Exposed β-strands pose a mixed chemical problem for a binder: it has to cover hydrophobic side chains, accommodate the charged ones beside them and find partners for backbone groups. This site on acylphosphatase from Roseibacillus was such a surface, bordered by a loop and a helix, and the binder was a nanobody. All structures and outcomes were computed, with changes in binding judged from predicted interfaces and never measured at the bench.

Target sequence: MIARQTIFEGRVQGVGFRYSCKELAKGYDLTGSVENLPDGTVRLILQGEAHEIDEYLQDLSEESALAHHIKGSLTTPVEVDENRIGFLILK

Starting nanobody: EVQLVESGGGLVQAGGSLRLSCAASGFTFRNSMAYWYRQAPGKEREWVAAIFLSGSITYADSVKGRFTISRDNSKNTVYLQMNSLKPEDTAVYYCNVIVPVRRYLAEPYWGQGTQVTVSS

Predicted complex (target, then binder):
Amino acid sequence: MIARQTIFEGRVQGVGFRYSCKELAKGYDLTGSVENLPDGTVRLILQGEAHEIDEYLQDLSEESALAHHIKGSLTTPVEVDENRIGFLILK
Amino acid sequence: EVQLVESGGGLVQAGGSLRLSCAASGFTFRNSMAYWYRQAPGKEREWVAAIFLSGSITYADSVKGRFTISRDNSKNTVYLQMNSLKPEDTAVYYCNVIVPVRRYLAEPYWGQGTQVTVSS
């Protein structure tokens, strides 16, 4: 089990991006969260097996509506939160 | 070894200007995201400006029109030009760069900070 943060830049706020991230997560054995940041980016946290996280991120980047809005992303490791349950939209 | 060193801070009167630099070693800025943050005593660190992978630039509302972020990839340096400085801009300024370190994985790096003090 690992946790990773992905920062998405582009036209990612105000376009249903966070909702789409939550809907996609239903197809994976992952926990996490998604939130809008003040800099105009979206922060996605995914926690689970590395291959599940990789597959999720590939699908997100290839979905036509979401891929269309993403100009770039960077993924960094973060600490696992053992108390994390489900997938939450934070704000 | 990746290192980020901020410089260019100091004491300036309100209305003045400063140019901060964040020099990197151990990597190139290509394919990185770069940020400036600031932290006043007793307050949480706040985002100031960003330059993204695409070259897109964003600013916090409090500095928009007064501050300009830029990047010189040949010098591995990110800049923050600060004009029309106000006492409210007094803070330690930090650069943060998120750098690809492996295929599909990046790491965040922070500088030690540089003090900016704006007197009235």

Numbering runs sequentially along each chain and follows no antibody scheme. In the starting model, the nanobody's CDR1 and CDR2 lay over target I7, E9, D39, T41 and K71 to L74, while CDR3 followed the strand from L74 to P77. Each variant was made from the baseline, the best design up to that point.

## L105→F

In CDR3, L105 rested against target T76 and P77. With phenylalanine there, predicted binding was far weaker. The model could not place the variant reliably, perhaps because the ring was too bulky for that spot.

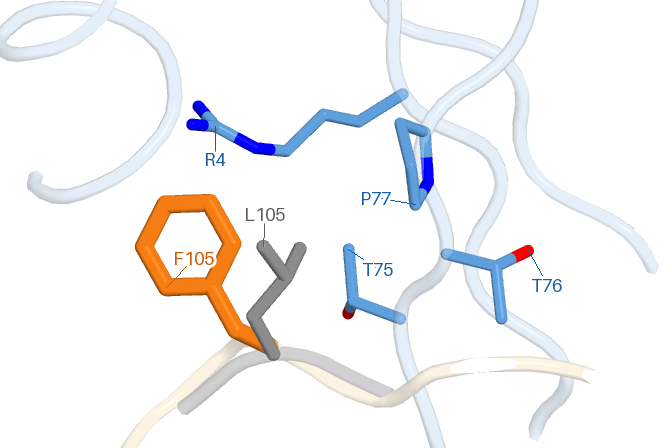
L105→F, with the old side chain in gray, the new one in orange and target R4, T75, T76 and P77 in blue. These views use one predicted model apiece and draw its polar contacts as dashes; a bond that most other predictions lack is treated as absent in the text.

## S32→A and S56→G

S32 in CDR1 had no consistent target contact, and S56 in CDR2 only grazed target E9 and K71. Together, the substitutions were predicted to diminish binding. No dependable complex emerged, and the loss could not be assigned to either one.

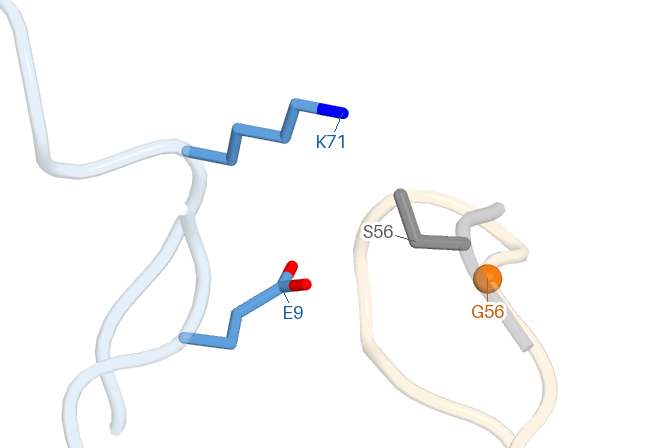
S56→G near target E9 and K71.

## S32→M and A106→Q

This variant paired another substitution at S32 with one at CDR3's A106, which lay against target L74 and shared a backbone hydrogen bond with T75. It was much less likely to bind, by the model, and its position was uncertain. Glutamine may have crowded the strand, although the methionine could also have contributed.

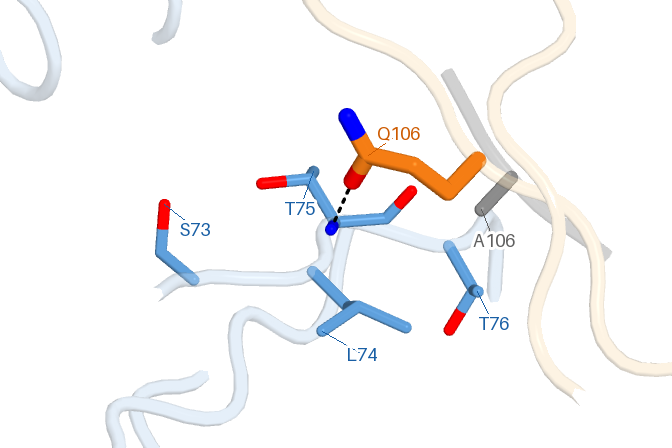
A106→Q beside target S73 to T76.

## F52→Y

Tyrosine added a hydroxyl to F52, the CDR2 ring that covered target E9, D39 and T41. This was expected to reduce affinity sharply. The model gave no trustworthy arrangement, but there may have been no room to bury an extra polar group.

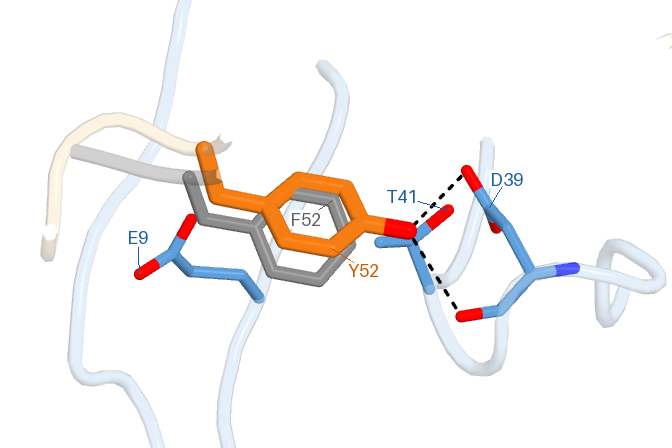
F52→Y with target E9, D39 and T41.

## M33→F

M33 in CDR1 contacted target I7, S73 and L74. Phenylalanine was predicted to boost binding, and this variant became the baseline. F33 kept those contacts and also reached target E9. Elsewhere, binder P100 came against target L74, while binder L53 lost target S73. A broad, rigid ring probably covered the hydrophobic patch more fully than methionine had.

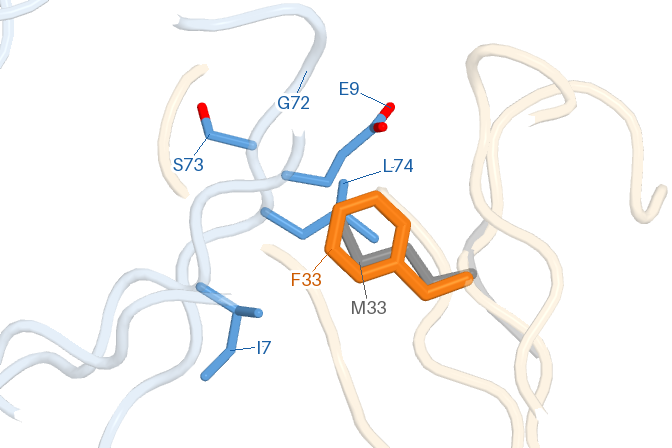
M33→F among target I7, E9, G72, S73 and L74.

## A106→F

Phenylalanine replaced the alanine that touched target L74 and paired with the T75 backbone. Predicted binding became much weaker, and no convincing complex formed. Backbone pairing holds chains close together, which plausibly left little space for a ring.

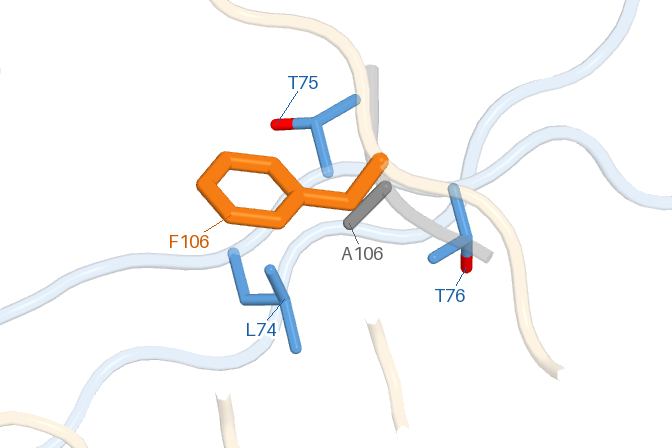
A106→F next to target L74, T75 and T76.

## P100→G

In the baseline, P100 of CDR3 leaned on target L74. Glycine made the nanobody far less likely to bind, by the model, and left its placement unresolved. Exchanging the most constrained residue for the most flexible may have loosened the loop.

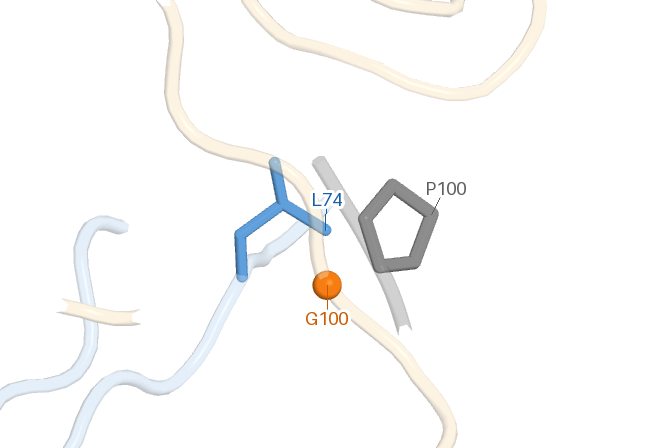
P100→G near target L74, with the variant superimposed on the baseline pose.

## F33→W and A106→F

Both substitutions enlarged interface residues: F33 met target I7, E9, S73 and L74, and A106 met L74 and T75. The pair was predicted to diminish binding greatly, with no reliable geometry to inspect. Since A106→F had caused a large loss alone, the result said little about tryptophan at 33.

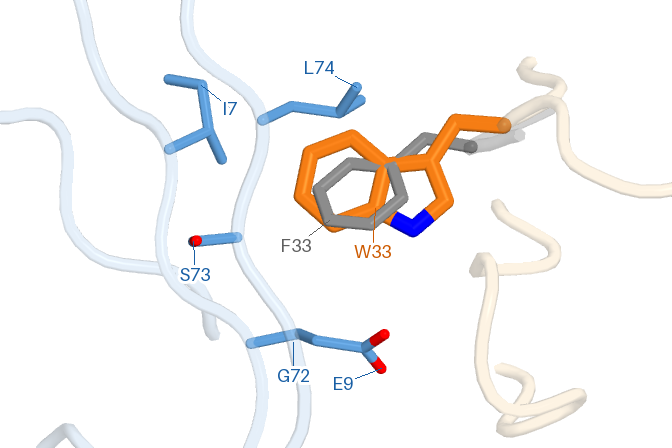
F33→W among target I7, E9, G72, S73 and L74.

## A106→W

Tryptophan took the place of A106, alongside target L74 and T75. It was expected to reduce affinity severely. The model did not settle on a complex, consistent with a shortage of room beside the strand.

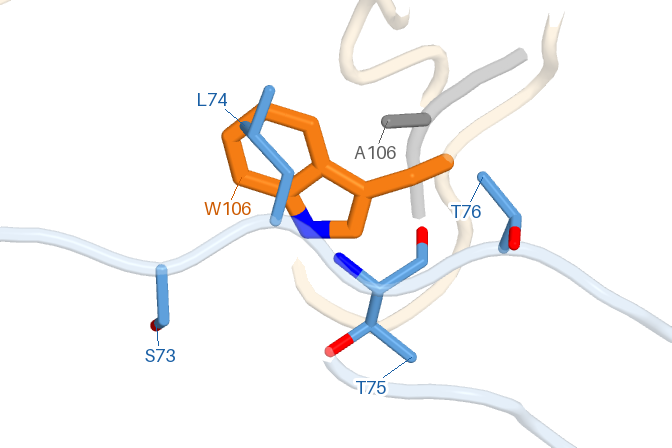
A106→W overlaid on the baseline pose, beside target S73 to T76.

## F52→N

A small polar amide replaced the ring lying across target E9, D39 and T41. Predicted binding was far weaker, and the new contacts could not be established. Taken with the tyrosine variant, this suggested that the position needed a nonpolar face of the right size, despite its acidic neighbors.

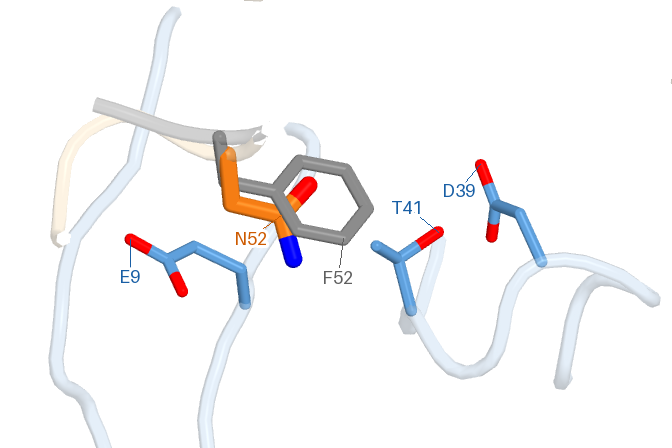
F52→N superimposed on the baseline pose, with target E9, D39 and T41.

## A106→I

Isoleucine introduced a branched aliphatic side chain where alanine had met target L74 and T75. By the model, this variant was much less likely to bind, and it could not be positioned with confidence. Size, more than aromaticity, therefore seemed to be the difficulty at 106.

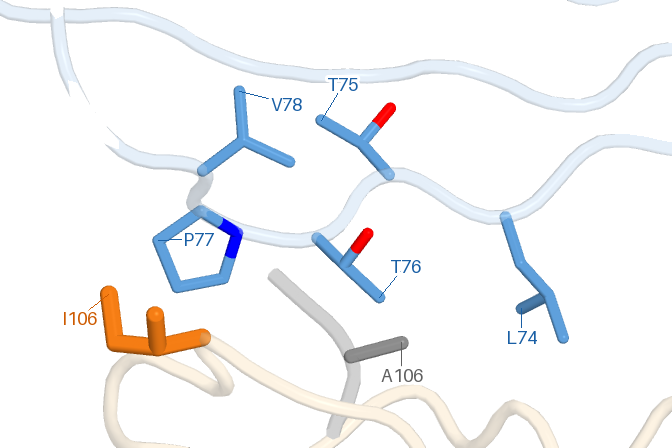
A106→I overlaid on the baseline pose, along target L74 to V78.

## S56→K

S56 sat at the rim of the interface, just brushing target E9 and K71. Lysine left predicted binding essentially unchanged and was not carried forward. K56 formed a hydrogen bond to the backbone of target G10, but competition from water and the cost of ordering a long side chain may have offset it.

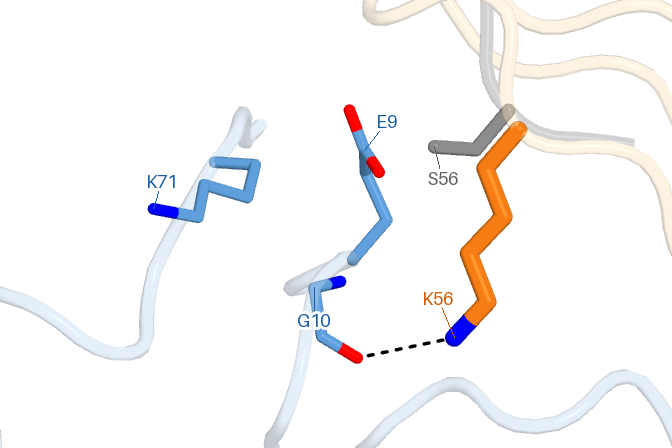
S56→K near target E9, G10 and K71.

## P100→E

Glutamate replaced the CDR3 proline that rested on target L74. The substitution was expected to enhance affinity and joined the baseline. E100 itself hardly reached L74, but the loop gained contacts further along: binder Y104 lay against target T75, L105 paired its backbone with that of T75, and the A106 backbone hydrogen-bonded to target T76. Removing proline may have let CDR3 settle along the strand without making it as floppy as glycine would.

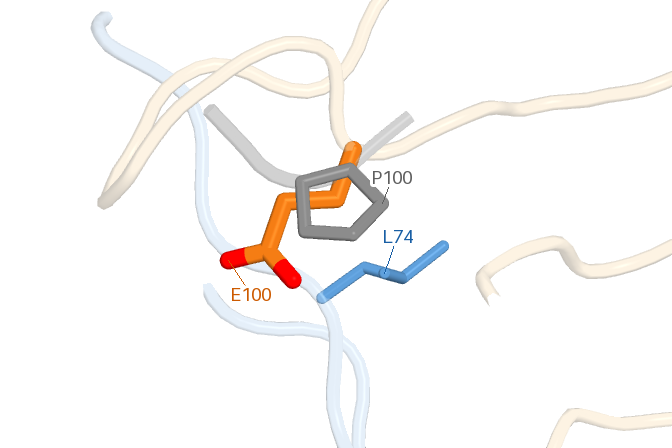
P100→E beside target L74.

## Y35→G

Y35 in CDR1 both touched target D39 and hydrogen-bonded to it. Removing its side chain was predicted to diminish binding heavily. No credible complex was found, possibly because losing the ring left a gap in the nanobody's binding face.

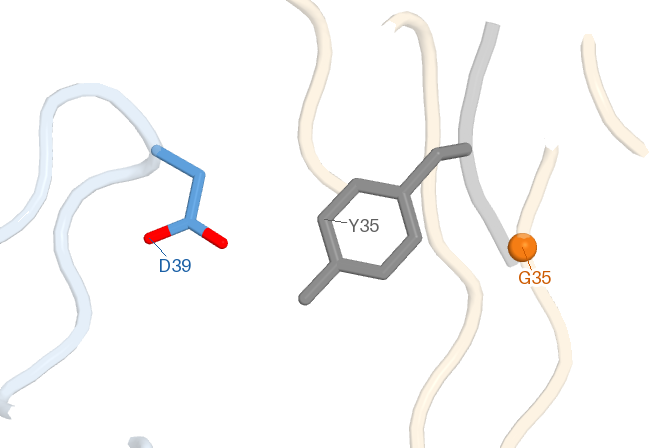
Y35→G with target D39.

## S54→P and Y104→F

S54 in CDR2 hydrogen-bonded to target E9 through both backbone and side chain and touched K71, while Y104 in CDR3 lay against target R4 and T75. With both replaced, predicted binding was much weaker.

P54 only skimmed E9 and K71, and F104 moved to target helix residues D54, L57 and Q58. Binder Y35 lost target D39 and binder L53 lost L74. New binder-to-target contacts (S56 to E9, E100 to L74 and a salt bridge from R103 to E62) did not compensate. Proline's inability to donate either hydrogen bond was a likely cause, though neither substitution was tested alone.

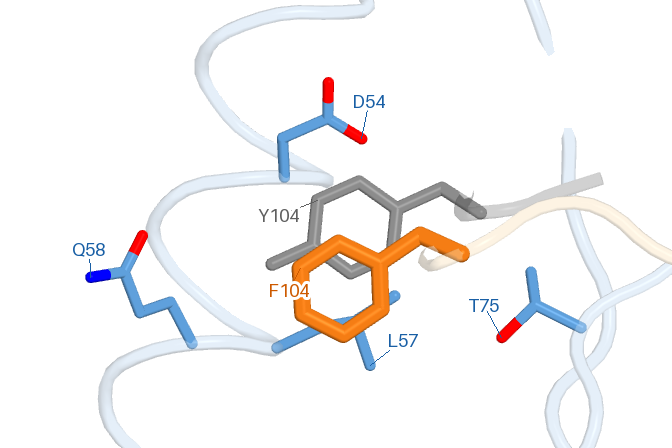
Y104→F with target D54, L57, Q58 and T75, the old binder superimposed on the new pose.

## L53→P and Y104→E

L53 in CDR2 contacted target L74, and Y104 contacted target R4 and T75. The double substitution was expected to reduce affinity greatly. P53 met target E9 instead, E104 scarcely reached T75, and the backbone hydrogen bonds from binder L105 to T75 and A106 to T76 disappeared. Both substitutions removed nonpolar surface, so either could have been responsible.

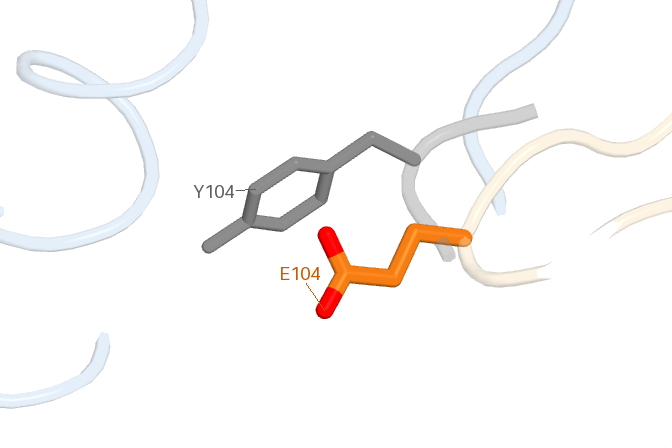
Y104→E, with the old binder overlaid on the new pose and no target residue near enough to draw.

## Y35→F

Phenylalanine kept the ring of Y35 but dropped the hydroxyl that bonded to target D39. The variant was about as likely to bind as the baseline, by the model, and was not retained. F35 made only faint contact with D39. Binder E100 closed onto target L74, binder Y104 moved from T75 to target D54 and L57, and the L105–T75 and A106–T76 hydrogen bonds were lost. The bond to D39 appeared to be dispensable.

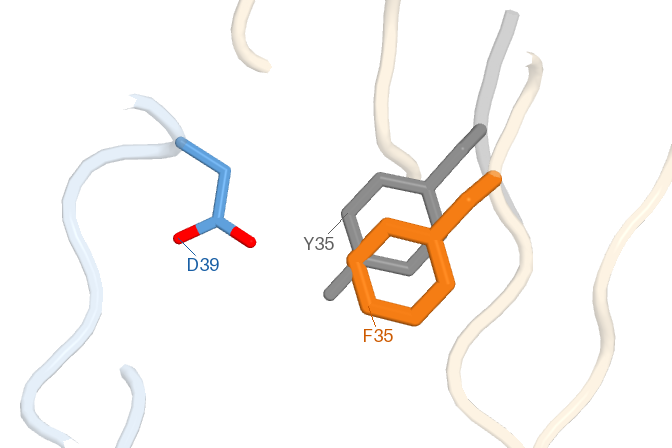
Y35→F beside target D39.

## Y35→L

Leucine offered a smaller, nonaromatic replacement for the tyrosine at target D39. Predicted binding was far weaker. As with phenylalanine, contact with D39 faded, binder Y104 reached target L57, and the same two CDR3 hydrogen bonds went. The contacts thus did little to explain the difference, but a ring at 35 may have supported neighboring binder side chains.

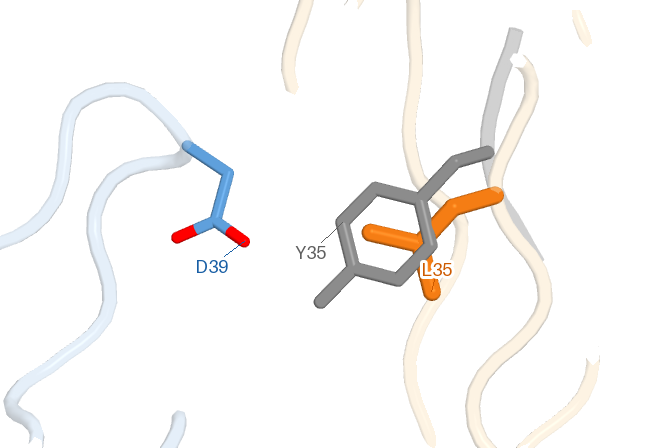
Y35→L near target D39.

## Y35→F and V101→I

Here the tyrosine bonded to target D39 was replaced along with V101, a CDR3 residue with no persistent target contact. The combination was predicted to boost binding and became the baseline.

F35 only grazed D39, and I101 still made no lasting contact. Binder E100 met target L74, Y104 left T75 for target D54, and R103 formed a salt bridge with target E62, while the L105–T75 and A106–T76 bonds were again lost. Because Y35→F alone had been neutral, the gain pointed to V101→I, at least in the presence of F35. It may have acted indirectly, by shaping CDR3 toward the helix.

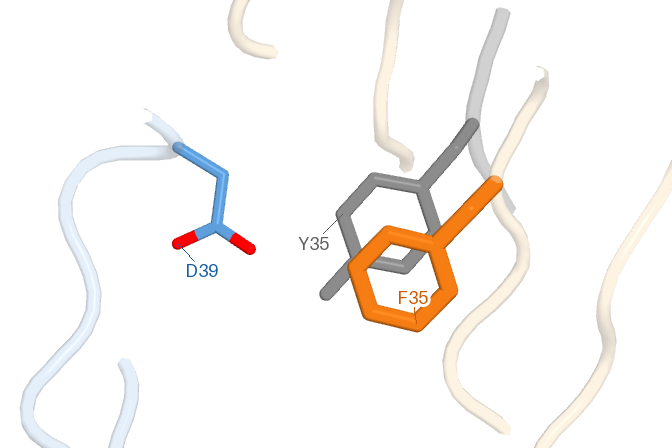
Y35→F in the double variant, with target D39.

## The resulting design

The best design overall carried M33→F, Y35→F, P100→E and V101→I. Its predicted binding was far stronger than that of the starting nanobody, and its interface was modelled with confidence.

Final sequence: EVQLVESGGGLVQAGGSLRLSCAASGFTFRNSFAFWYRQAPGKEREWVAAIFLSGSITYADSVKGRFTISRDNSKNTVYLQMNSLKPEDTAVYYCNVIVEIRRYLAEPYWGQGTQVTVSS

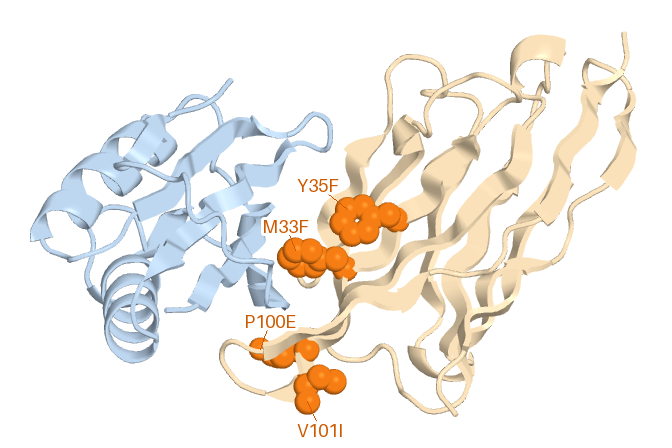
The final complex, with the target in pale blue, the binder in pale orange and side chains that differ from the start as orange spheres.

## What the predictions favored

The predictions favored an aromatic center on the binder: phenylalanine at 33 over target I7 and L74, phenylalanine at 52 across target E9, D39 and T41, and either phenylalanine or tyrosine at 35. Binder L53 and I98 added hydrophobic cover for L74, W47 and T58 held the target loop around D39, and S54 donated hydrogen bonds to E9, although none of these five was tested alone.

In CDR3, the model preferred a small alanine at 106, where the backbone paired with target T75, and leucine over phenylalanine at 105. Glutamate at 100 and isoleucine at 101 seemed to help through loop shape. In the final complex, binder R103 and Y104 extended the interface onto the target helix.

The predictions argued against bulk at 106, glycine at 100, polar replacements at 52 and loss of the ring at 35. Prolines at 53 and 54 were also suspect, though seen only in double variants. A single hydrogen bond gained at 56 or lost at 35 made little difference, which suggested that side-chain fit and loop conformation counted for more on this surface.